The target was an AraC effector-binding domain-containing protein from Halodesulfovibrio, possibly represented here by a single domain.

Target sequence: MEVVIEKLPDIRVAAVRETGPYSRTAPQAWRQLSLWVAKNDLLSQNSIFLGLRHDSSITPEKNQRYDAAVSISEEFDPSGVARELYVPGGEFAMYTHQGSYATLDRAWDALYWEWLPKSGRTPAPGPNIEIYLSDTAFSADKEILTRLLLPLQPL

Its site comprised a helical stretch bearing Trp30, Arg31, Leu35 and Lys39, the following loop, and a group of aromatic residues, Phe49, Tyr101 and Tyr132. The binder, a 63-residue miniprotein, met this surface mainly through its first two helices.

Starting design: QSVVRALRVLLNFFETFFGDPRNPELVKLAKKILTILEKRFSKNPDAMKALKNSPIYKKMMLN

Structure prediction before any mutation:
């Protein structure tokens, strides 16, 4: 797998949080965020959609936290079901995955169990971040691109 | 144009998270959101084309 180490700034987002296993909470959070985005007219050329996985498998599934999120301008003040959140910046192992959203867990496993042990790096506190990049997916599922960001401690 | 890219990302989630026609509450929610988007983009031909060509719109909003 081809992994690039990048330093990224904090990202201001509006987020909907659900608690529980990510297979349940991600769909729930995205359904709510999608309605909220439509109601608040938040689709713009600069919109970035993120998934935030805040907890590892050592946290009991019922307590695991997932955010569905969209980037927002500094002038926008979110209300209702979406709350302001700053996604922490820093150094990340970045992998661009091609495949359906159902294959993301395998990509995370490869990044964490195959790449990370050989990298000489240590994971940092903070969420595992998914950035959704696809703009052509209606014609081919394999055109779905998701950027995975694993937080790293600085050297 | 570029707003169309953001719309397409959102519509990919719709296919994944709303595509079960056996759950009437999910169907109702999908239709509600698609109606809001249709109204929002009524004066944007490129966005309307992307919306109406999406599999989820065809499935839920057939005219």
């Amino acid at each position: 797998m081809e992994v690039v180490i990048e330093k990224l700034p904090d990202i201001r987002v509006a987020a909907v949080r659900e608690t529980g296993p990510y297979s349940r909470t991600a769909p729930q959070a995205w359904r709510q965020l999608s309605l909220w985005v439509a109601k608040n007219d938040l689709l713009s050329q600069n919109s970035i959609f993120l998934g935030l996985r805040h907890d590892s498998s050592i946290t009991p599934e019922k307590n695991q936290r997932y955010d569905a999120a969209v980037s927002i301008s500094e002038e926008f003040d979110p209300s209702g079901v979406a709350r302001e959140l700053y996604v922490p910046g820093g150094e990340f192992a970045m992998y661009t995955h091609q495949g359906s959203y159902a294959t993301l867990d395998r990509a995370w496993d490869a990044l964490y169990w195959e790449w990370l042990p050989k990298s000489g790096r240590t994971p940092a506190p903070g969420p595992n971040i998914e950035i959704y990049l696809s703009d052509t997916a209606f014609s081919a599922d394999k055109e779905i691109l998701t950027r995975l960001l694993l937080p790293l401690q600085p050297l | 144009q570029s707003v169309v890219r953001a719309l397409r990302v959102l519509l990919n989630f719709f296919e994944t998270f709303f595509g079960d026609p056996r759950n009437p509450e999910l169907v109702k929610l999908a239709k509600k959101i698609l109606t809001i988007l249709e109204k929002r983009f009524s004066k944007n031909p490129d966005a309307m084309k992307a919306l109406k060509n999406s599999p989820i719109y065809k499935k839920m909003m057939l005219n």

All structures and changes in binding were computed from predicted interfaces, not measured. Each mutant was made from, and compared with, the best design so far, called the working design.

The first mutant was p.Ala6Ser/p.Ile33Pro. Ala6, in helix 1, grazed the target's loop and Phe49, while Ile33, in helix 2, lay against target Ser34 and Leu35. When the pair was modeled, the complex was greatly destabilized. Ser6 hydrogen-bonded to the backbone of target Ser44, but Pro33 retained only target Leu35, and binder Lys32 and Ile36 lost contacts. Proline, which lacks a backbone amide hydrogen, probably distorted helix 2.

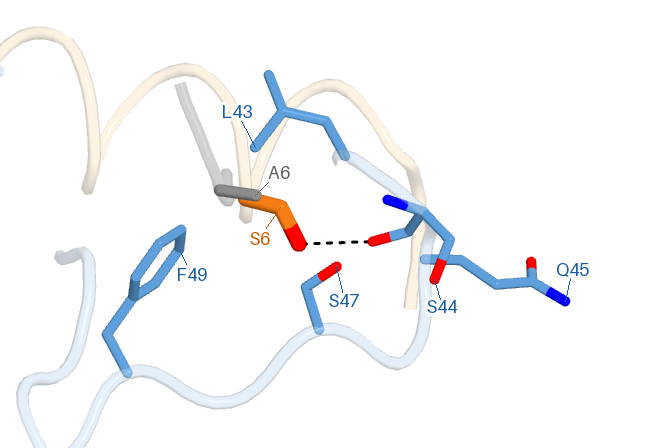
The p.Ala6Ser mutation near target Leu43, Ser44 and Phe49, with the old side chain gray, the new one orange and target residues blue. Only one of the repeated predictions is pictured each time, with dashes for its possible hydrogen bonds; the description keeps to bonds found in a majority of the models.

In p.Ala6Gln/p.Ala50Ser, the same alanine changed along with Ala50, which brushed target Phe138 from helix 3. When these were introduced, the predicted complex was essentially no different, and the starting design was kept. Gln6 hydrogen-bonded to the backbone of target Ser47, and Ser50 had no lasting contact. The new bond may merely have replaced one to water.

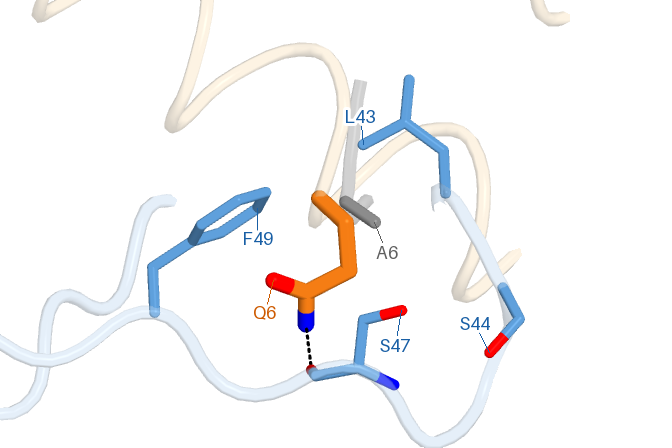
The p.Ala6Gln mutation beside target Leu43, Ser44, Ser47 and Phe49.

The mutant p.Asn12Leu/p.Phe13Asp altered helix 1, where Asn12 touched target Ala137 and Phe13 nestled among target Trp30, Tyr101 and Tyr132. Introducing both sharply decreased predicted affinity. Leu12 only skimmed target Ser134, while Asp13 hydrogen-bonded to target Tyr101 but lost the tryptophan contact. Burying a carboxylate among aromatic rings was probably costly.

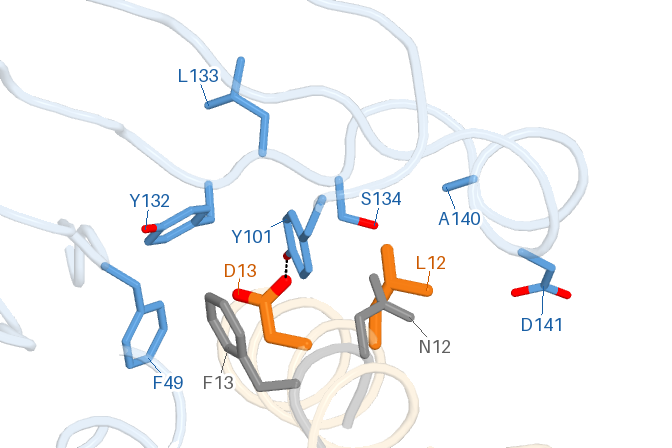
The p.Asn12Leu/p.Phe13Asp pair near target Phe49, Tyr101 and Tyr132.

In p.Val9Gln/p.Leu26Trp, the residues replaced were Val9 of helix 1, against target Phe49, and Leu26 of helix 2, against target Arg31. The computed effect on binding was a reduction. Gln9 additionally reached target Tyr132 and Ser134, and Trp26 still met the arginine. A polar amide in hydrophobic surroundings or an oversized ring could have been responsible.

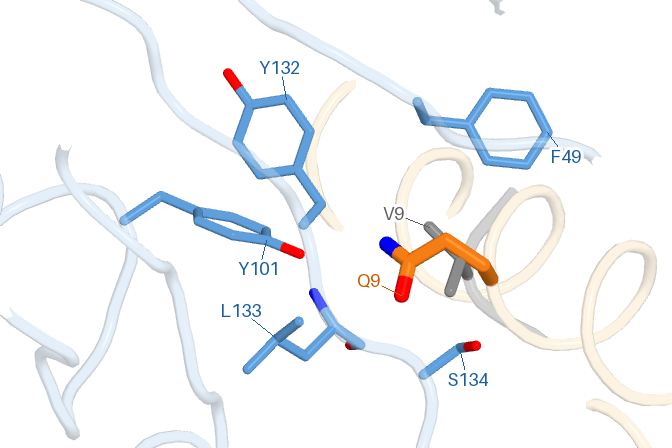
The p.Val9Gln mutation among target Phe49, Tyr132 and Ser134.

The single mutation p.Leu26Lys changed that same leucine beside target Arg31. This variant was predicted to be a much weaker binder. Lys26 brought its positive charge close to the arginine's, suggesting that repulsion had replaced favorable nonpolar contact.

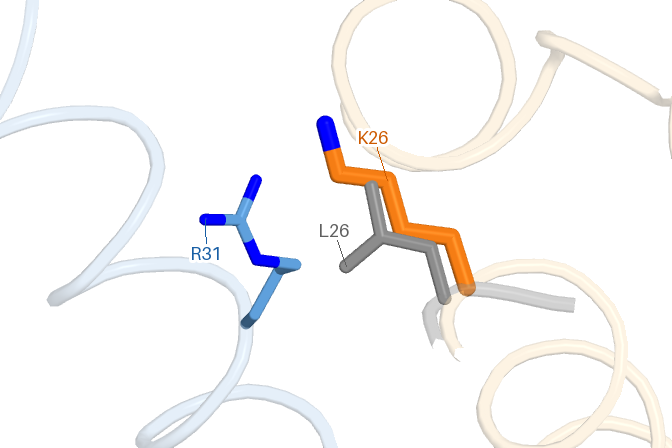
The p.Leu26Lys mutation beside target Arg31.

The mutant p.Asn12Ser/p.Ile36Val shortened Asn12, next to target Ala137, and Ile36, which rested on target Ala38 from helix 2. When it was modeled, the complex was strongly destabilized. Ser12 hydrogen-bonded to target Tyr101 and Val36 kept its partner, but binder Ser54 and Pro55 lost target Phe138. The smaller residues may have fitted less snugly, though their effects could not be separated.

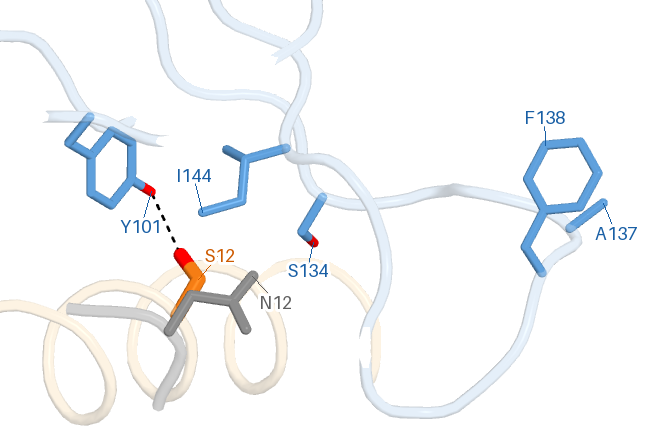
The p.Asn12Ser mutation near target Tyr101, Ala137 and Phe138.

The mutation p.Phe18Asp replaced a helix 1 ring lying against target Arg31. With it, the predicted complex was far weaker. Despite its complementary charge, Asp18 made no stable contact, and the binder shifted, pulling its Val3 and Leu7 off target Leu43. Nonpolar bulk at position 18 apparently helped to hold the helix in place.

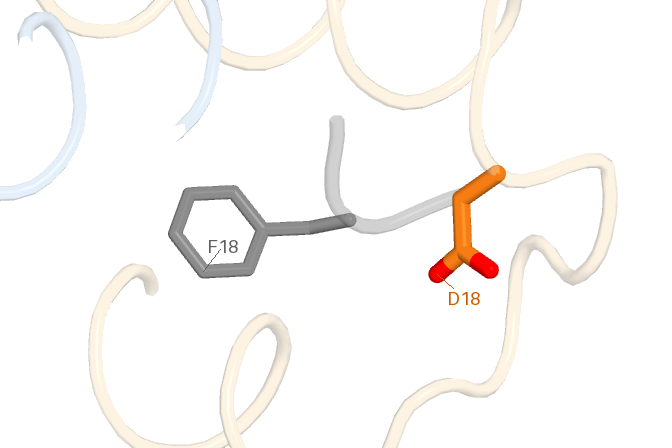
The p.Phe18Asp mutation, with the old binder laid onto the new pose and no target residue near enough to draw.

In p.Val3Leu/p.Arg40His, the original Val3 touched target Leu43 and Ser44 from helix 1, and Arg40 of helix 2 formed a salt bridge with target Asp41. Introducing the pair greatly decreased computed affinity. Leu3 kept only the leucine contact, and His40 hydrogen-bonded to the backbone of target Ala38 but made no salt bridge. Either mutation might have carried the cost.

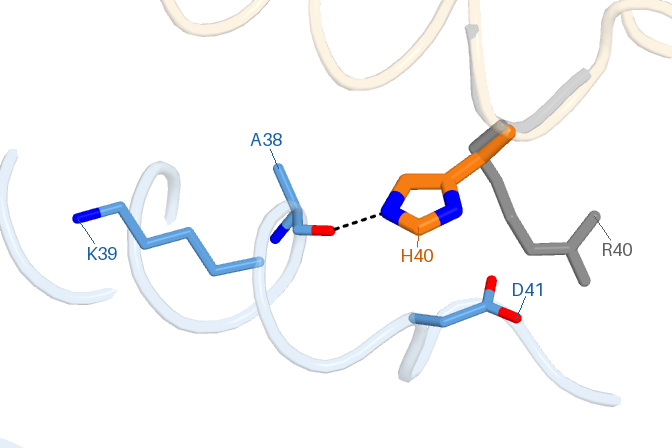
The p.Arg40His mutation near target Ala38, Lys39 and Asp41.

The mutation p.Phe17Tyr added a hydroxyl to a helix 1 residue that contacted target Pro27 and Trp30 and hydrogen-bonded through its backbone to target Arg31. The predicted effect on binding was an improvement, and this mutant became the working design. Tyr17 made the same contacts, so these did not explain the gain. The hydroxyl may have suited a partly exposed position.

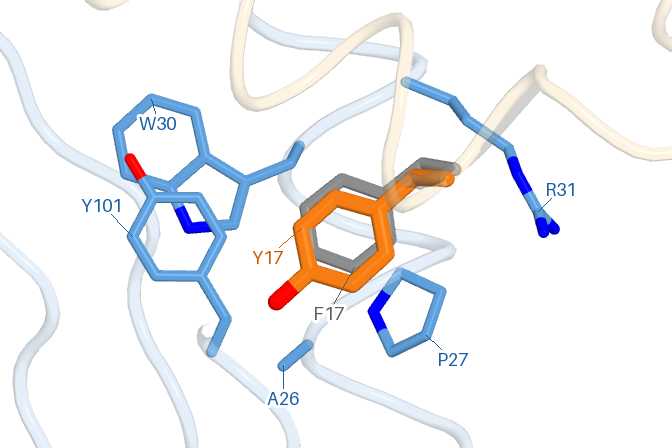
The p.Phe17Tyr mutation beside target Pro27, Trp30 and Arg31.

In this design, binder Asn12 lay against target Tyr101 and Ile144, and p.Asn12Asp turned its amide into a carboxylate. The variant was predicted to be a weaker binder. Asp12 kept only the tyrosine contact, and binder Phe13 lost target Phe49. Because the two residues are similar in shape, the added charge or the missing hydrogen-bond donor was the likely cause.

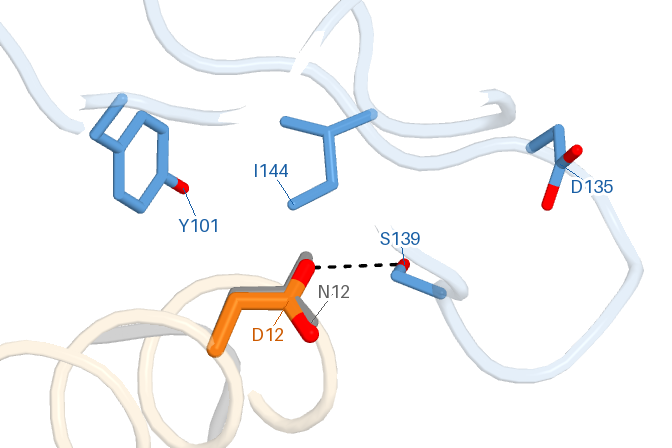
The p.Asn12Asp mutation near target Tyr101, Asp135 and Ile144.

The mutant p.Arg5Asp/p.Phe18Met changed two helix 1 residues: Arg5, now scarcely reaching target Ser134, and Phe18, against target Arg31. When it was modeled, the complex was stabilized, and both mutations were carried forward. Asp5 settled against the serine and Met18 preserved the arginine contact, although binder Leu7 lost target Leu43. Methionine plausibly supplied the nonpolar surface that Asp18 had lacked, but neither mutation could be credited alone.

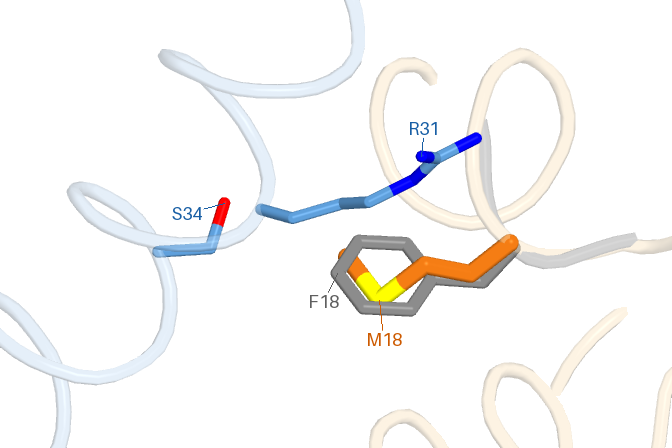
The p.Phe18Met mutation beside target Arg31 and Ser34.

Both mutations of p.Lys32Phe/p.Arg40Asn fell in helix 2, where Lys32 touched target Leu35 near the like-charged target Lys39, and Arg40 paired with target Asp41. When they were introduced, the predicted complex was about as tight as before, and neither was retained. Phe32 kept the leucine contact, and Asn40 hydrogen-bonded to the backbone of target Ala38. Relief of repulsion may have offset the lost salt bridge.

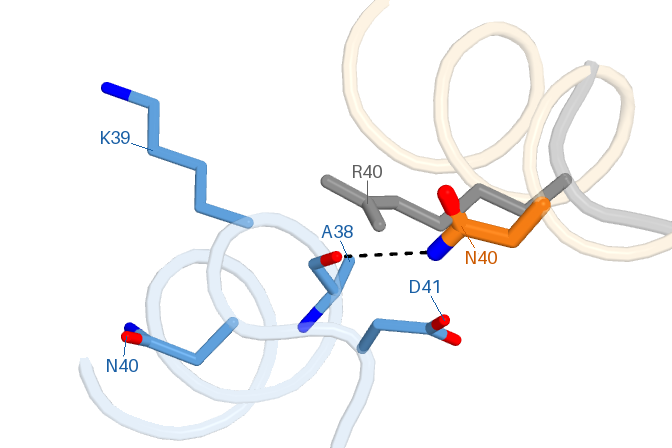
The p.Arg40Asn mutation near target Ala38, Lys39 and Asp41.

The mutant p.Tyr17Ile/p.Leu26Trp replaced the ring on target Pro27 and Trp30 and the leucine on target Arg31. Introducing these mutations decreased predicted affinity. Both side chains kept their partners, but the backbone hydrogen bond from position 17 to the arginine disappeared. That loss may have mattered, as may Trp26, now present in two poorer mutants.

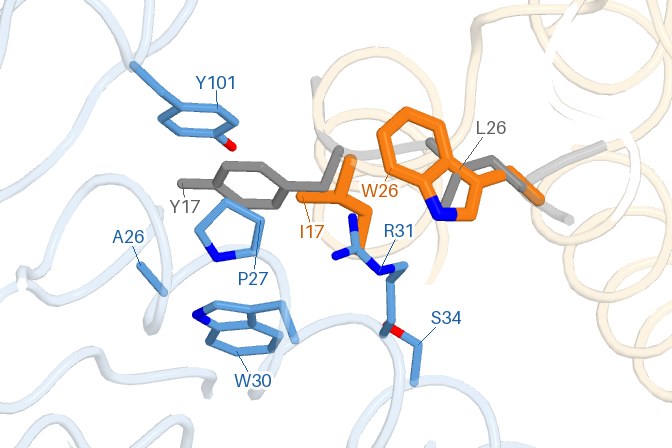
The p.Tyr17Ile/p.Leu26Trp pair around target Pro27, Trp30 and Arg31.

In p.Tyr17Leu/p.Ile36Phe, the same tyrosine changed together with the isoleucine on target Ala38. The computed effect on binding was a large reduction. Leu17 preserved the backbone bond and Phe36 spread across target Leu35, Ala38 and Lys39, yet binder Asn12 and Thr16 lost target Tyr101. Extra bulk on helix 2, or the missing ring, may have unsettled helix 1.

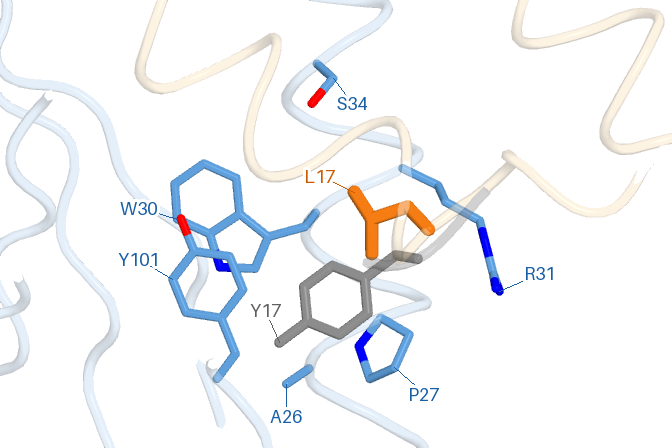
The p.Tyr17Leu mutation near target Pro27, Trp30, Arg31 and Tyr101.

The mutant p.Asn12Tyr/p.Ile36Ala enlarged the residue touching target Tyr101 and Ile144 and trimmed the one on target Ala38. It was predicted to be a far weaker binder. Tyr12 retained only target Ile144, and Ala36 had no consistent contact. Alanine was probably too short, and tyrosine perhaps too large.

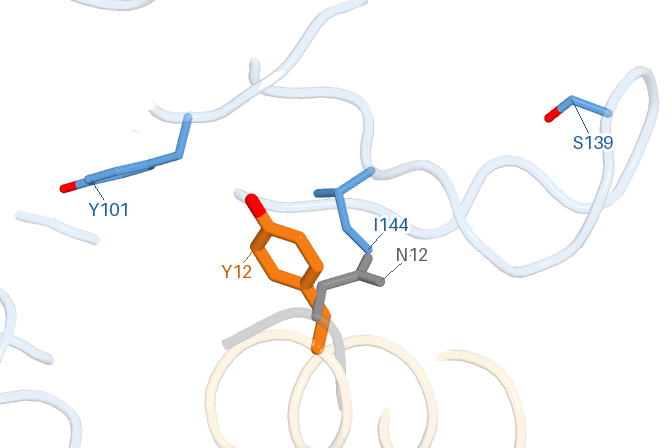
The p.Asn12Tyr mutation beside target Tyr101, Ser139 and Ile144.

In p.Thr16Lys/p.Leu29Ile, the original Thr16 met target Tyr101 from helix 1, and Leu29 met target Arg31 and Leu35 from helix 2. When the pair was modeled, the complex was severely destabilized. Lys16 still touched the tyrosine, but binder Asn12 no longer did, and Ile29 lost both partners. Branching nearer the backbone may have shortened its reach, while lysine may have disturbed its neighbors.

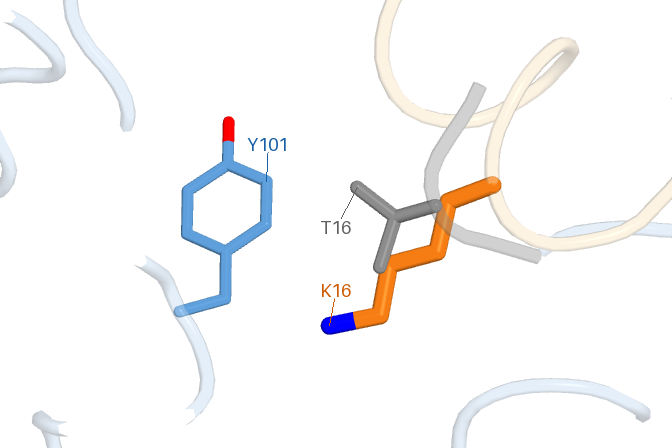
The p.Thr16Lys mutation beside target Tyr101.

The mutant p.Val9Tyr/p.Asn12Phe replaced Val9, by now surrounded by target Phe49, Tyr132, Leu133 and Ser134, and Asn12, against target Tyr101 and Ile144. With both rings introduced, the predicted complex was much weaker. The binder could not be placed reliably, so crowding was a plausible explanation without contacts to support it.

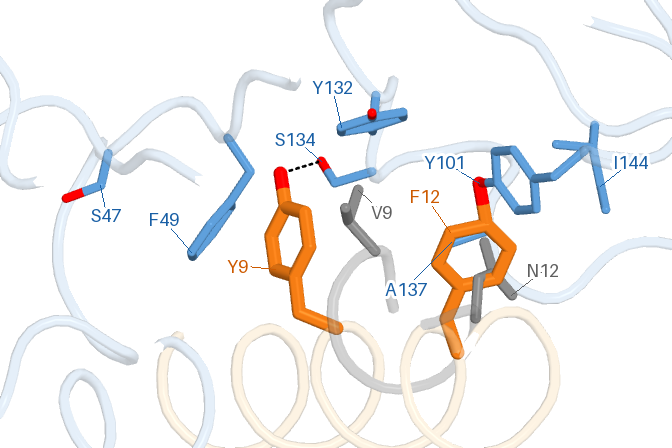
The p.Val9Tyr/p.Asn12Phe pair with target Phe49, Tyr101, Tyr132 and Ile144.

In p.Ser2Thr/p.Asp5Glu, the original Ser2, in the binder's N-terminal loop, hydrogen-bonded to the backbone of target Gln45, and Asp5 touched target Ser134. Introducing the pair left predicted affinity about unchanged, and the working design stood. Thr2 merely grazed target Asn46, while Glu5 kept the serine contact. This end of the binder seemed tolerant of conservative changes.

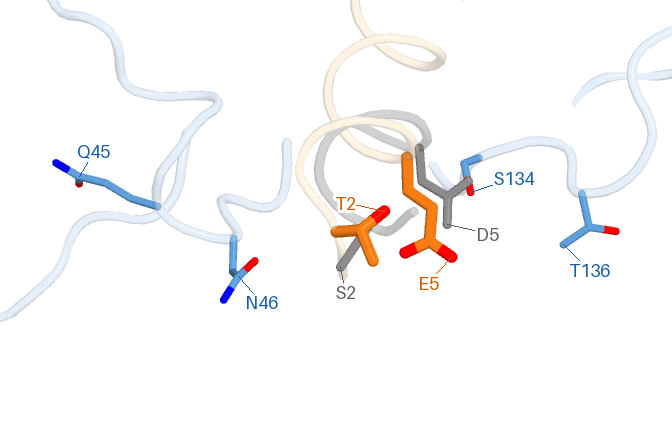
The p.Ser2Thr/p.Asp5Glu pair near target Gln45, Asn46 and Ser134.

The mutant p.Phe14Met/p.Lys32Glu changed Phe14, which touched target Ser34 from helix 1, and Lys32, on target Leu35 near target Lys39. It was predicted to be a stronger binder and became the working design. Met14 made no persistent contact, whereas Glu32 kept the leucine contact and formed a salt bridge with target Lys39. Binder Gln1 also gained hydrogen bonds to the backbone of target Gln45 and Ser47. Turning repulsion into attraction was a plausible contribution, although neither mutation was tested alone.

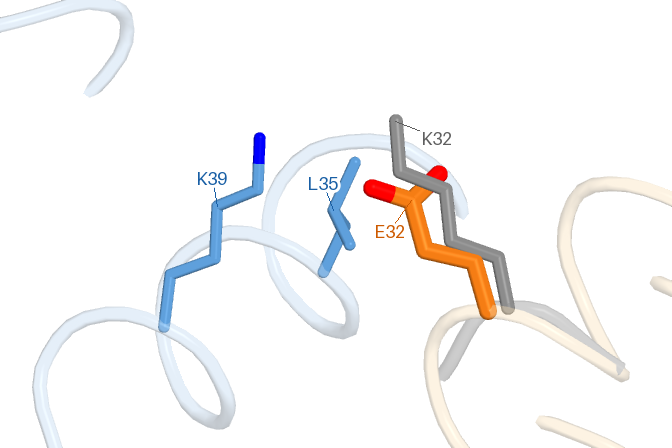
The p.Lys32Glu mutation beside target Leu35 and Lys39.

The best design overall therefore carried p.Arg5Asp/p.Phe14Met/p.Phe17Tyr/p.Phe18Met/p.Lys32Glu and was predicted to bind far better than the start.

Final design: QSVVDALRVLLNFMETYMGDPRNPELVKLAKEILTILEKRFSKNPDAMKALKNSPIYKKMMLN

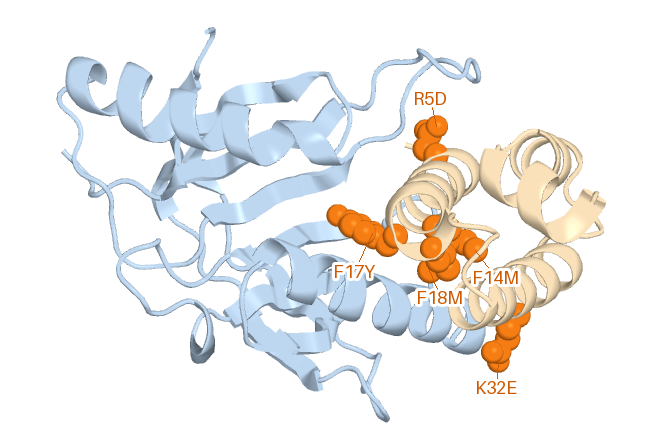
The final complex, with the target pale blue, the binder pale orange and side chains that differ from the start as orange spheres.

On binder helix 1, the predictions favored compact Val9 and aromatic Phe13 against the target's aromatic residues, neutral Asn12 and Thr16 beside target Tyr101, and tyrosine at position 17 against target Pro27 and Trp30. Around target Arg31 they favored nonpolar side chains, namely binder Met18, Leu26 and Leu29. Further along helix 2, Ile33 and Ile36 covered the target's helix, while Glu32 and Arg40 complemented target Lys39 and Asp41.

The clearest things to avoid, each predicted to weaken binding on its own, were aspartate at binder position 12 or 18 and lysine at 26. Paired mutations argued less directly against proline in helix 2, a charge at 13, large rings at 9 and 12, aliphatic residues at 17, and either more or less bulk at 36. Added hydrogen bonds or contacts were no guarantee of improvement, and the predictions generally favored a close nonpolar fit bordered by complementary charges.